The target is a thioredoxin domain-containing protein from Paniceae: MGCCGSSAVDDEEHLDYSAGKVTIIPDLRCWELKLNEASELGQTVVVKFSATWCGPCRNAAPVFAELSLKHSDLLFMSIDVDELPELVTQFDVRATPTFIFMRDKKEIDKLVGGNQEDLQKKFDPYCQQN

The starting binder is a nanobody, numbered sequentially along its chain: QVQLVESGGGLVQAGGSLRLSCAASGRTSGISSMGWFRQAPGKERESVAAIRWRDGRAHYADSVKGRFTISRDNSKNTVYLQMNSLKPEDTAVYYCAAIQLHPGYGIHIDIYWGQGTQVTVSS

Here is the predicted structure of the unmutated complex.
């Protein structure tokens, strides 16, 4: 039973994830539910901290969405720094965009900034050839 | 630079109440939220409560819901934490935190911490 990604999320605020499977997290309840689900599945989570008024965040949104299709075994999530300041403080987020990689509800890696090459490189360990 | 000054901590018996306050001063434009964290000896710092500045929406840790209330002074950059029905498990150093957003080409986020105020709840 999903609590996230409803049409009530402010897609008009210029973060375009329409090309992919990015879960928009509107509150702490949804955050906890999604982390619990991912932990039960042993799934790695990638969290993008963003603001709609942030140009680099808007530029990174379609790339993030494309990565979510390429790495469909990972859970991709988007956090608005204005909506969830508790998480900004918890993960010591000092710039947007910031990407946090998580396993079993714990941070395992962090990338600051919207550089596409750096972001793609973070996914090298998750590239699997069948 | 933003400075945060906490007050209101102290010693109280279980079941009692305390009210913490935190005043922000300095270059406070762009503060988007303020809140409280706590750290007990030998434990990690944990979130307690936070309030979003633009609309006053509050969030609470499950361990304090129904007992603690965060509020703000409409005319000042000050937040309060009303702590009721205190338990020995609430004993910790309580830290005020503030998030300041700096819009521009890149988004910079400053996170400020107060010095902490001790809350001790005796059984």
């Amino acid at each position: 039973m999903g609590c996230c990604g409803s049409s009530a999320v402010d897609d008009e605020e210029h973060l375009d994830y329409s090309a992919g499977k990015v879960t928009i997290i509107p509150d702490l309840r949804c955050w906890e539910l999604k982390l619990n689900e991912a932990s039960e599945l042993g799934q790695t989570v990638v969290v993008k901290f963003s603001a709609t008024w942030c140009g680099p965040c808007r530029n990174a949104a379609p790339v993030f969405a494309e990565l979510s299709l390429k790495h469909s075994d990972l859970l991709f999530m988007s956090i608005d720094v204005d909506e969830l300041p508790e998480l900004v403080t918890q993960f010591d987020v000092r710039a947007t965009p910031t990407f946090i990689f998580m396993r079993d509800k714990k941070e395992i890696d962090k990338l600051v900034g919207g550089n596409q090459e750096d972001l793609q490189k973070k996914f090298d360990p998750y590239c699997q050839q069948n | 630079q933003v400075q945060l000054v906490e007050s209101g901590g102290g010693l109280v018996q279980a079941g009692g109440s305390l009210r913490l306050s935190c005043a922000a001063s300095g270059r406070t434009s762009g503060i988007s939220s303020m809140g409280w964290f706590r750290q007990a000896p030998g434990k990690e710092r944990e979130s307690v409560a936070a309030i979003r500045w633009r609309d006053g929406r509050a969030h609470y840790a499950d361990s304090v819901k129904g007992r603690f209330t965060i509020s703000r002074d409409n005319s000042k950059n000050t937040v309060y934490l009303q702590m009721n029905s205190l338990k020995p498990e609430d004993t910790a150093v309580y830290y005020c935190a503030a998030i300041q957003l700096h819009p521009g080409y890149g988004i910079h986020i400053d996170i400020y911490w107060g010095q902490g105020t001790q809350v001790t709840v005796s059984s």

All structures and changes in binding described here are predicted, not measured.

True or false: is Leu101→Ile + Ile109→Phe + Ile111→Lys predicted to make the nanobody a weaker binder? True, far weaker, so the starting design remains the reference, the best design so far and the basis for the next mutant. In the reference's CDR3, Leu101 lies against target Trp53, while Ile109 and Ile111 cover the patch around target Val88. The mutant cannot be placed reliably, and no single replacement can be blamed.

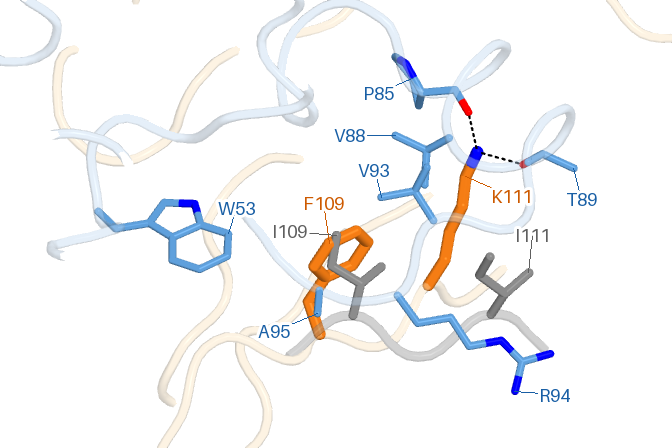
Ile109→Phe + Ile111→Lys near target Val88, Thr89 and Arg94, with old side chains gray, new ones orange and target residues blue. Here and below, any dashes link polar atoms that lie close in one sampled model; a bond that most other predictions lack is treated as absent in the text.

Is it correct to expect the Arg54→Thr mutant to outperform the reference? Incorrect; it is predicted to underperform. Arg54 in CDR2 forms a salt bridge with target Glu83, which short, neutral threonine cannot do. That may contribute, but the mutant's position is too uncertain to tell.

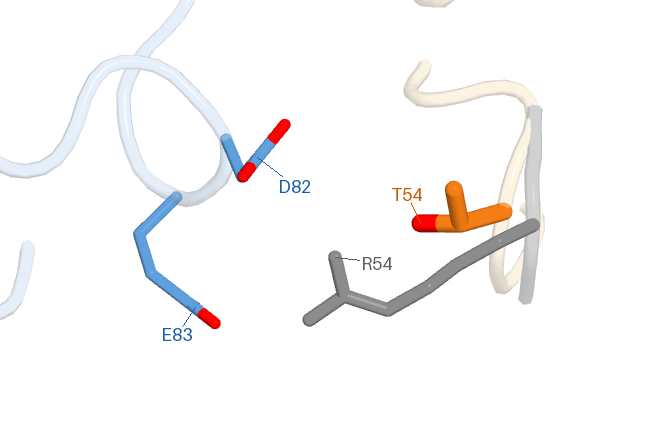
Arg54→Thr beside target Asp82 and Glu83.

Can Arg54→Lys + Tyr105→Thr + Ile109→Leu be regarded as beneficial for predicted binding? No, it is inconsequential and is not kept. Lys54 loses the bridge to target Glu83, and Thr105 gives up a marginal contact. Leu109 retains packing on target Val81 and Val88 and the backbone hydrogen bond to target Arg94. A new salt bridge between binder Glu44 and target Lys106 may offset the losses.

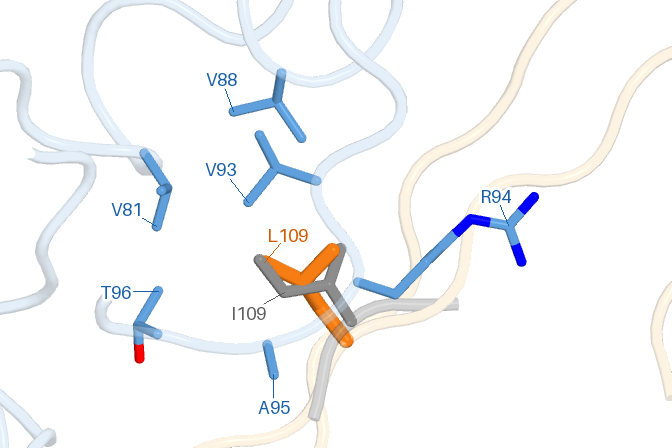
Ile109→Leu among target Val81, Val88, Val93 and Arg94.

Does Ile107→Thr weaken the modelled interaction? No, the interaction tightens, and this mutant becomes the reference. Isoleucine at this CDR3 position rests on target Trp53, Cys54 and Thr96. Threonine keeps the backbone bond to target Thr96 and adds hydrogen bonds to that residue and to target Trp53, suggesting that a small polar side chain suits this spot.

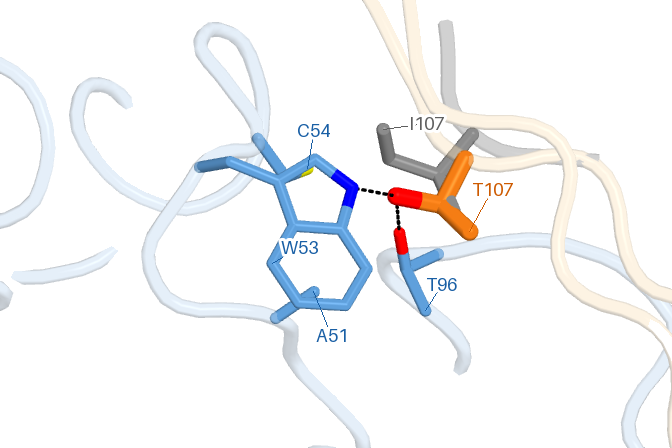
Ile107→Thr beside target Trp53, Cys54 and Thr96.

What is the expected affinity change for Arg52→Met + Leu101→Phe + Gly106→Glu? A large increase, and all three are carried forward. In CDR2, Met52 trades a salt bridge with target Glu83 for packing on target Pro85. Phe101 keeps leucine's contacts with target Trp53 and Val81 and also reaches target Asp82, while Glu106 finds no steady partner. Better nonpolar packing may outweigh the lost salt bridges, including those of binder Arg54, though the credit cannot be divided.

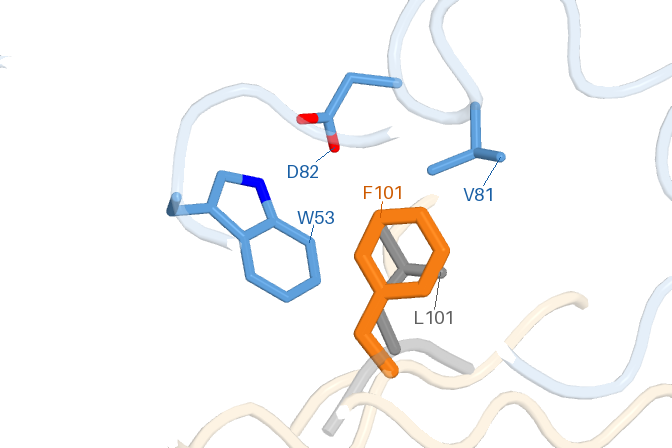
Leu101→Phe beside target Trp53, Val81 and Asp82.

True or false: is Met52→His + Tyr105→Phe + Thr107→Phe predicted to give a weaker binder? True, much weaker. His52 leaves target Pro85 to hydrogen-bond with target Asp82. Phe105 loses tyrosine's packing and its hydrogen bond to target Asn59, and Phe107, though still packed, loses the side-chain bond to target Thr96. Removing both hydroxyls may be part of the cost.

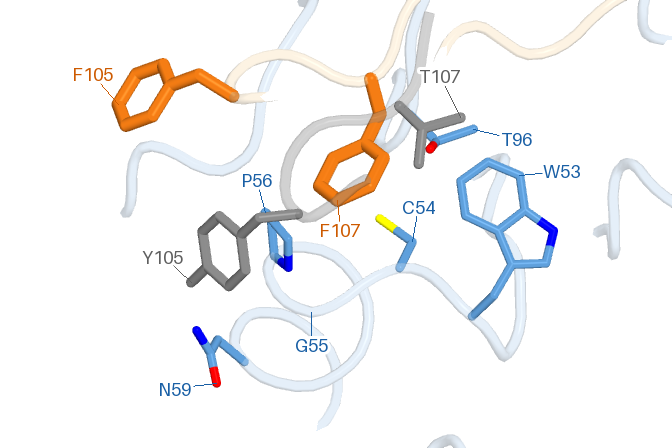
Tyr105→Phe + Thr107→Phe near target Trp53, Pro56, Asn59 and Thr96.

Is it correct to say that His59→Tyr + Ile99→Tyr + Ile109→Gln outperforms the reference in computed binding? Incorrect; it falls far short. In the reference, His59 hydrogen-bonds to target Glu86, Ile99 sits on target Pro85 and Val88, and Ile109 pairs with the backbone of target Arg94. Added bulk and polarity could disturb this fit, but no dependable bound structure emerges to show it.

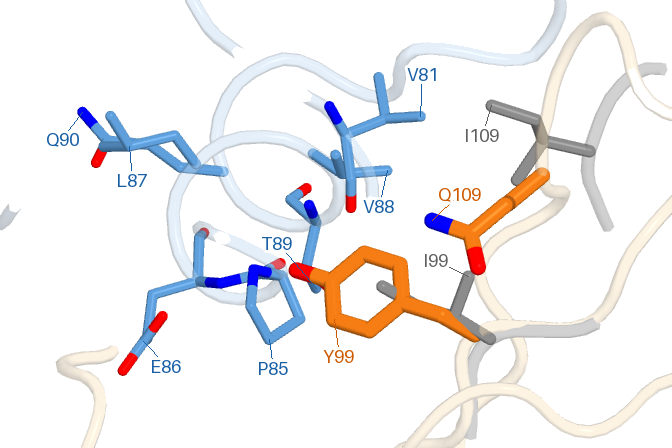
Ile99→Tyr + Ile109→Gln, laid onto the reference's pose, near target Val81, Pro85 and Val88.

Can His102→Asp + Tyr105→Asp + His108→Arg be regarded as beneficial for engaging the target? Yes, it is predicted to be beneficial and becomes the reference. The replaced CDR3 residues do not explain why: neither aspartate has a steady contact, the tyrosine's contacts vanish, and Arg108 only grazes target Arg94. The gain may be indirect, since binder Glu106 now lies on target Trp53 and Cys54 and hydrogen-bonds to the backbone of target Gly55, even as binder Thr107 loses contacts.

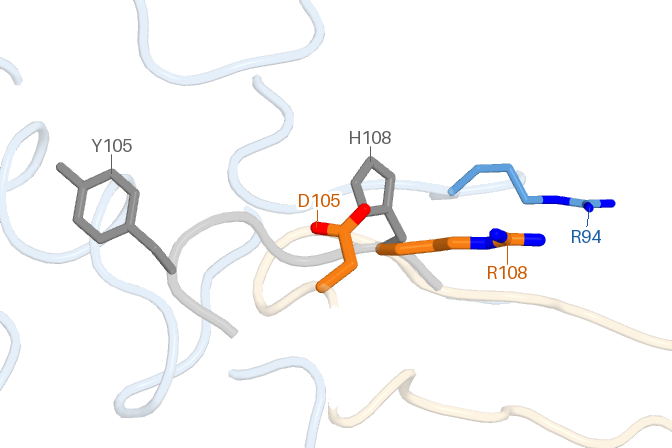
Tyr105→Asp + His108→Arg near target Arg94, with the old binder laid onto the new pose.

Does Ala50→Gln + Ala97→Gly + Phe101→Trp weaken the interaction? Yes, it is predicted to weaken it. Gln50 adds target Pro85 to its contact with target Glu86, and Gly97 loses only a faint touch. Trp101 holds target Trp53 but lets go of target Val81 and Asp82, so the larger ring may fit less well.

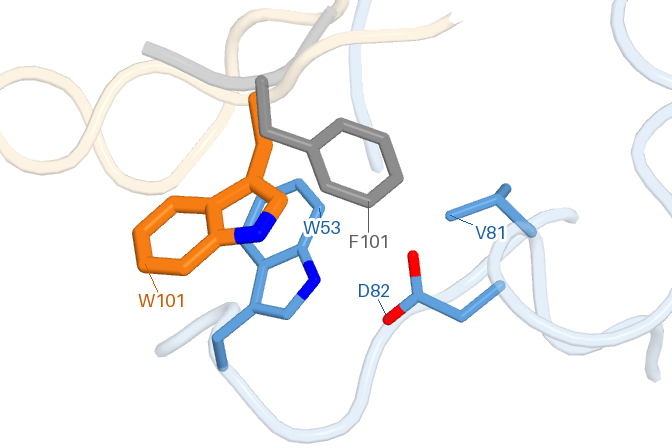
Phe101→Trp beside target Trp53, Val81 and Asp82.

What is the expected affinity change for Ser32→Asn? None to speak of, so serine stays. Ser32 in CDR1 has no lasting contact, and asparagine merely brushes target Val81 and Asp82, apparently too lightly to matter.

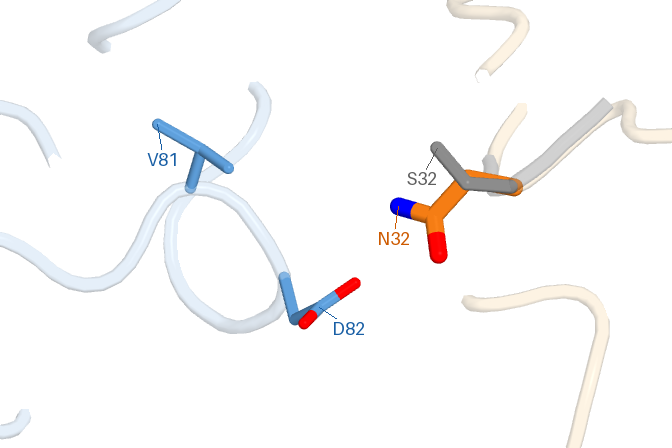
Ser32→Asn near target Val81 and Asp82.

True or false: does Arg54→Pro + Ala97→Trp + Arg108→Lys make predicted binding weaker? True, by a wide margin. Pro54 loses the bridge to target Glu83, while Lys108 remains peripheral. Trp97 reaches target Pro85, but the binder's framework Phe37 comes off target Thr89. Lost charge, a constrained loop and crowding are all plausible causes.

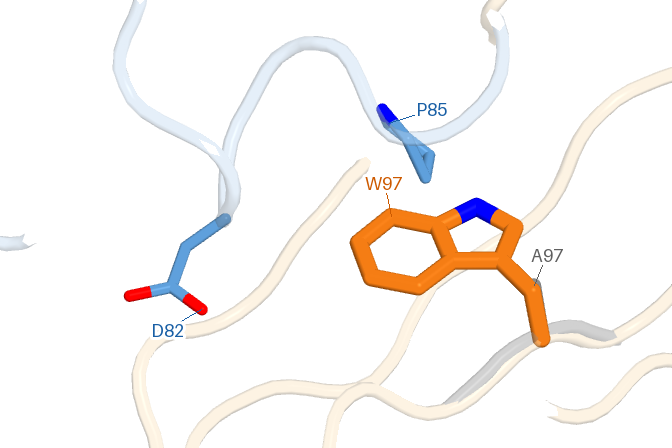
Ala97→Trp near target Asp82 and Pro85, with the old binder laid onto the new pose.

Is it correct to expect Phe101→Arg + Ile109→Val + Ile111→Met to outperform the reference? Incorrect; predicted binding is far poorer. Arg101 retains only target Trp53, Val109 no longer reaches target Val81, Val88 or Val93, and Met111 holds only target Thr89. The binder shifts, gaining hydrogen bonds from CDR1 to target Asp82 but losing packing on target Pro85 and Glu86. The new polar contacts seem a poor substitute.

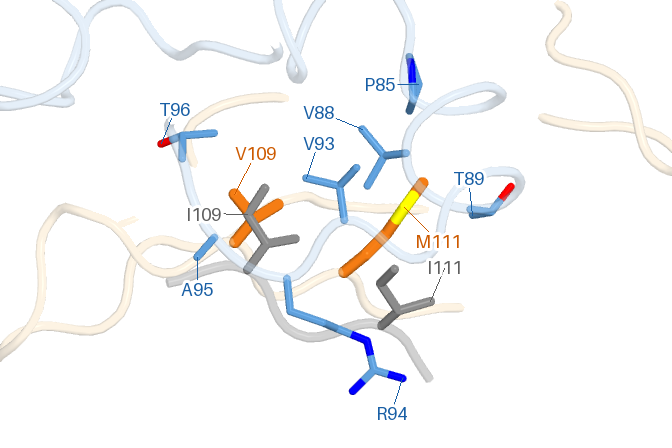
Ile109→Val + Ile111→Met near target Val88, Thr89, Val93 and Arg94.

Can Arg57→Asn be regarded as beneficial for modelled binding? No, it is highly detrimental. In the reference, Arg57 in CDR2 forms a salt bridge with target Glu83, whereas asparagine makes no stable contact. As the only replacement, it points to a need for length and positive charge here.

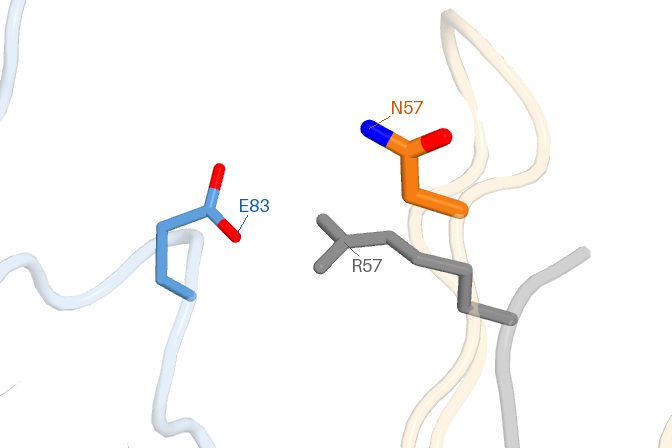
Arg57→Asn beside target Glu83.

Does Glu106→Tyr weaken the computed interaction? Yes, it weakens it. Tyrosine still rests on target Trp53 and Cys54, but loses target Pro56 and the hydrogen bond to the backbone of target Gly55. A carboxylate probably suits this helix start, where backbone amides are free to donate hydrogen bonds.

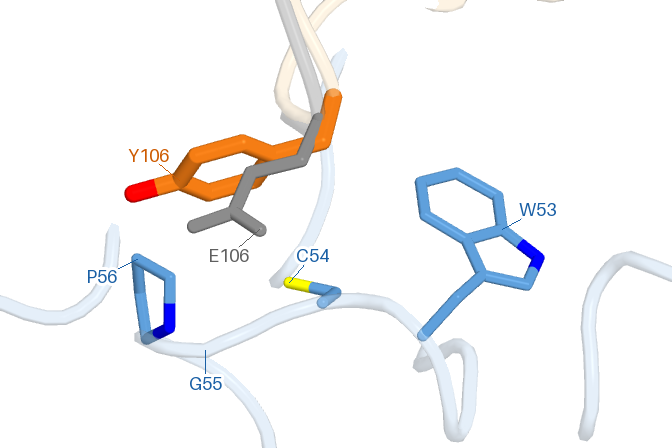
Glu106→Tyr beside target Trp53, Cys54, Gly55 and Pro56.

What is the expected affinity change for Ile99→Val + Glu106→Lys + Ile111→Lys? A large decrease. The shorter Val99 loses target Pro85, and Lys106 keeps only target Trp53. Lys111 gains a salt bridge with target Asp92 but brings its positive charge close to target Arg94, which may cancel the benefit.

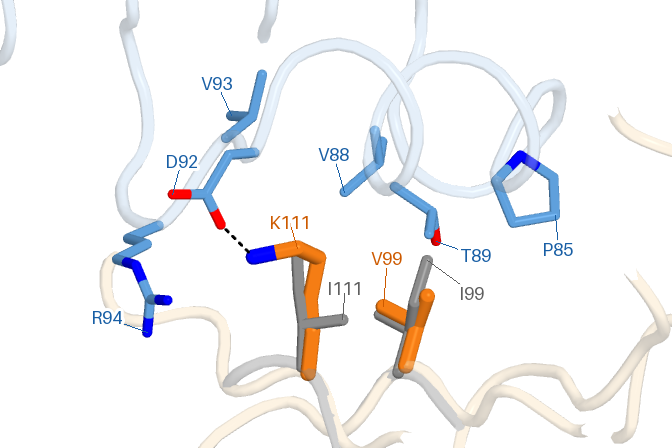
Ile99→Val + Ile111→Lys near target Pro85, Val88, Asp92 and Arg94.

True or false: is Phe101→Pro predicted to make a weaker binder? True, far weaker. Proline lacks the aromatic ring that spans target Trp53, Val81 and Asp82, and it may also distort CDR3. The mutant has no trustworthy placement, so these explanations cannot be separated.

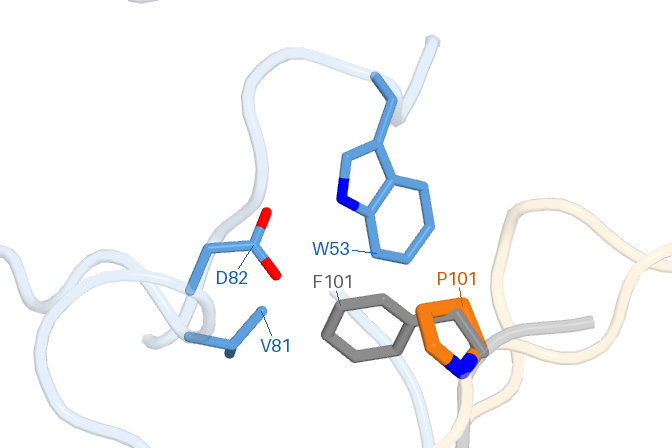
Phe101→Pro beside target Trp53, Val81 and Asp82.

Is it correct to say that Glu106→Met + Thr107→Ser + Ile109→Phe outperforms the reference in predicted binding? Incorrect; it underperforms greatly, and how it sits is unresolved. Methionine cannot reproduce glutamate's bond to target Gly55, and serine offers target Pro56 less surface. Both mutants carrying Phe109 fare poorly, hinting that the ring is too bulky for the target's valine patch, though neither isolates it.

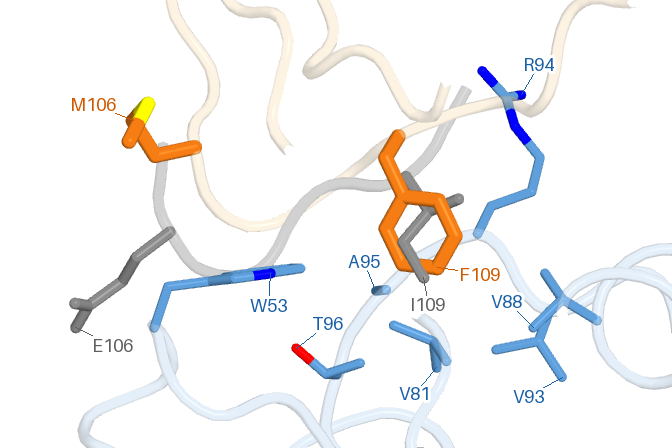
Glu106→Met + Ile109→Phe near target Trp53, Val81, Val88 and Val93.

Can Ile99→Leu + Glu106→Ile + Thr107→Val be regarded as beneficial for engaging the target? No, it is predicted to be very detrimental. Leu99 and Val107 keep their predecessors' contacts, but Ile106 loses target Cys54, Gly55 and Pro56, and binder Ile109 and Ile111 shed some packing. This again fits a role for the glutamate without clearing the other replacements.

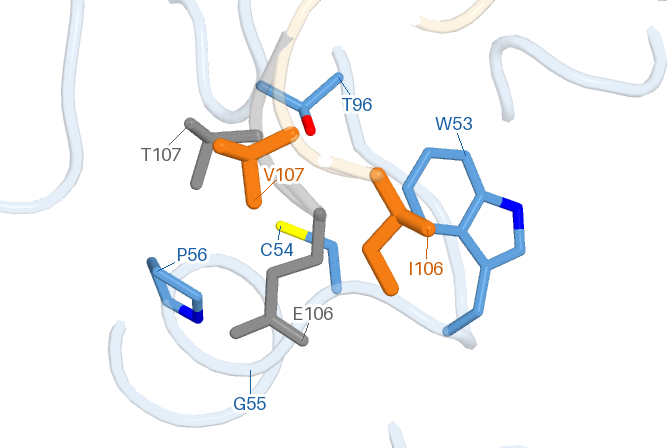
Glu106→Ile + Thr107→Val near target Trp53, Gly55, Pro56 and Thr96.

The best design overall, predicted to bind far better than the start, carries Arg52→Met + Leu101→Phe + His102→Asp + Tyr105→Asp + Gly106→Glu + Ile107→Thr + His108→Arg: QVQLVESGGGLVQAGGSLRLSCAASGRTSGISSMGWFRQAPGKERESVAAIMWRDGRAHYADSVKGRFTISRDNSKNTVYLQMNSLKPEDTAVYYCAAIQFDPGDETRIDIYWGQGTQVTVSS

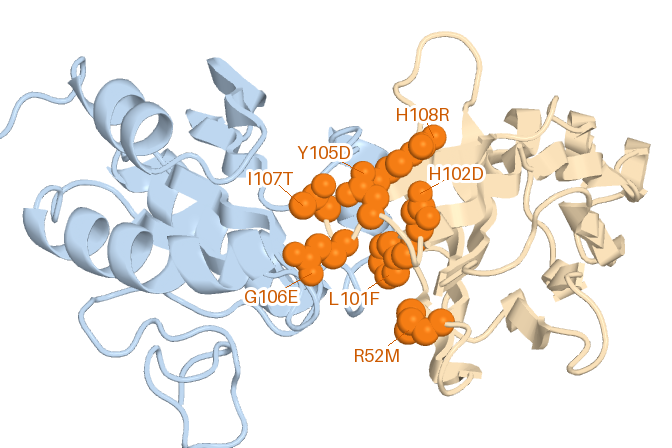
The whole final complex, with the target pale blue, the binder pale orange and side chains that differ from the start as orange spheres.

What, then, does this target want from a binder? The predictions favor medium-sized aliphatic side chains at binder positions 99, 109 and 111, covering the surface around target Val81, Pro85, Val88 and Thr89. Isoleucine serves at all three, and leucine appears tolerated at 109. They also favor phenylalanine at 101 against target Trp53, glutamate at 106 for the backbone of target Gly55, and threonine at 107, with the backbones of 107 and 109 bonded to target Thr96 and Arg94. In CDR2, the favored arrangement places Met52 on target Pro85, His59 at target Glu86, and arginines at 54 and especially 57 beside target Glu83. The binder's framework Phe37 and Trp113 rest on target Thr89.

The clearest things to avoid are proline at binder position 101, tyrosine at 106, and short neutral residues at 54 or 57. Combined replacements also argue, less directly, against aromatic, polar or smaller side chains at 109, lysine at 111, and extra bulk at 97 or 107.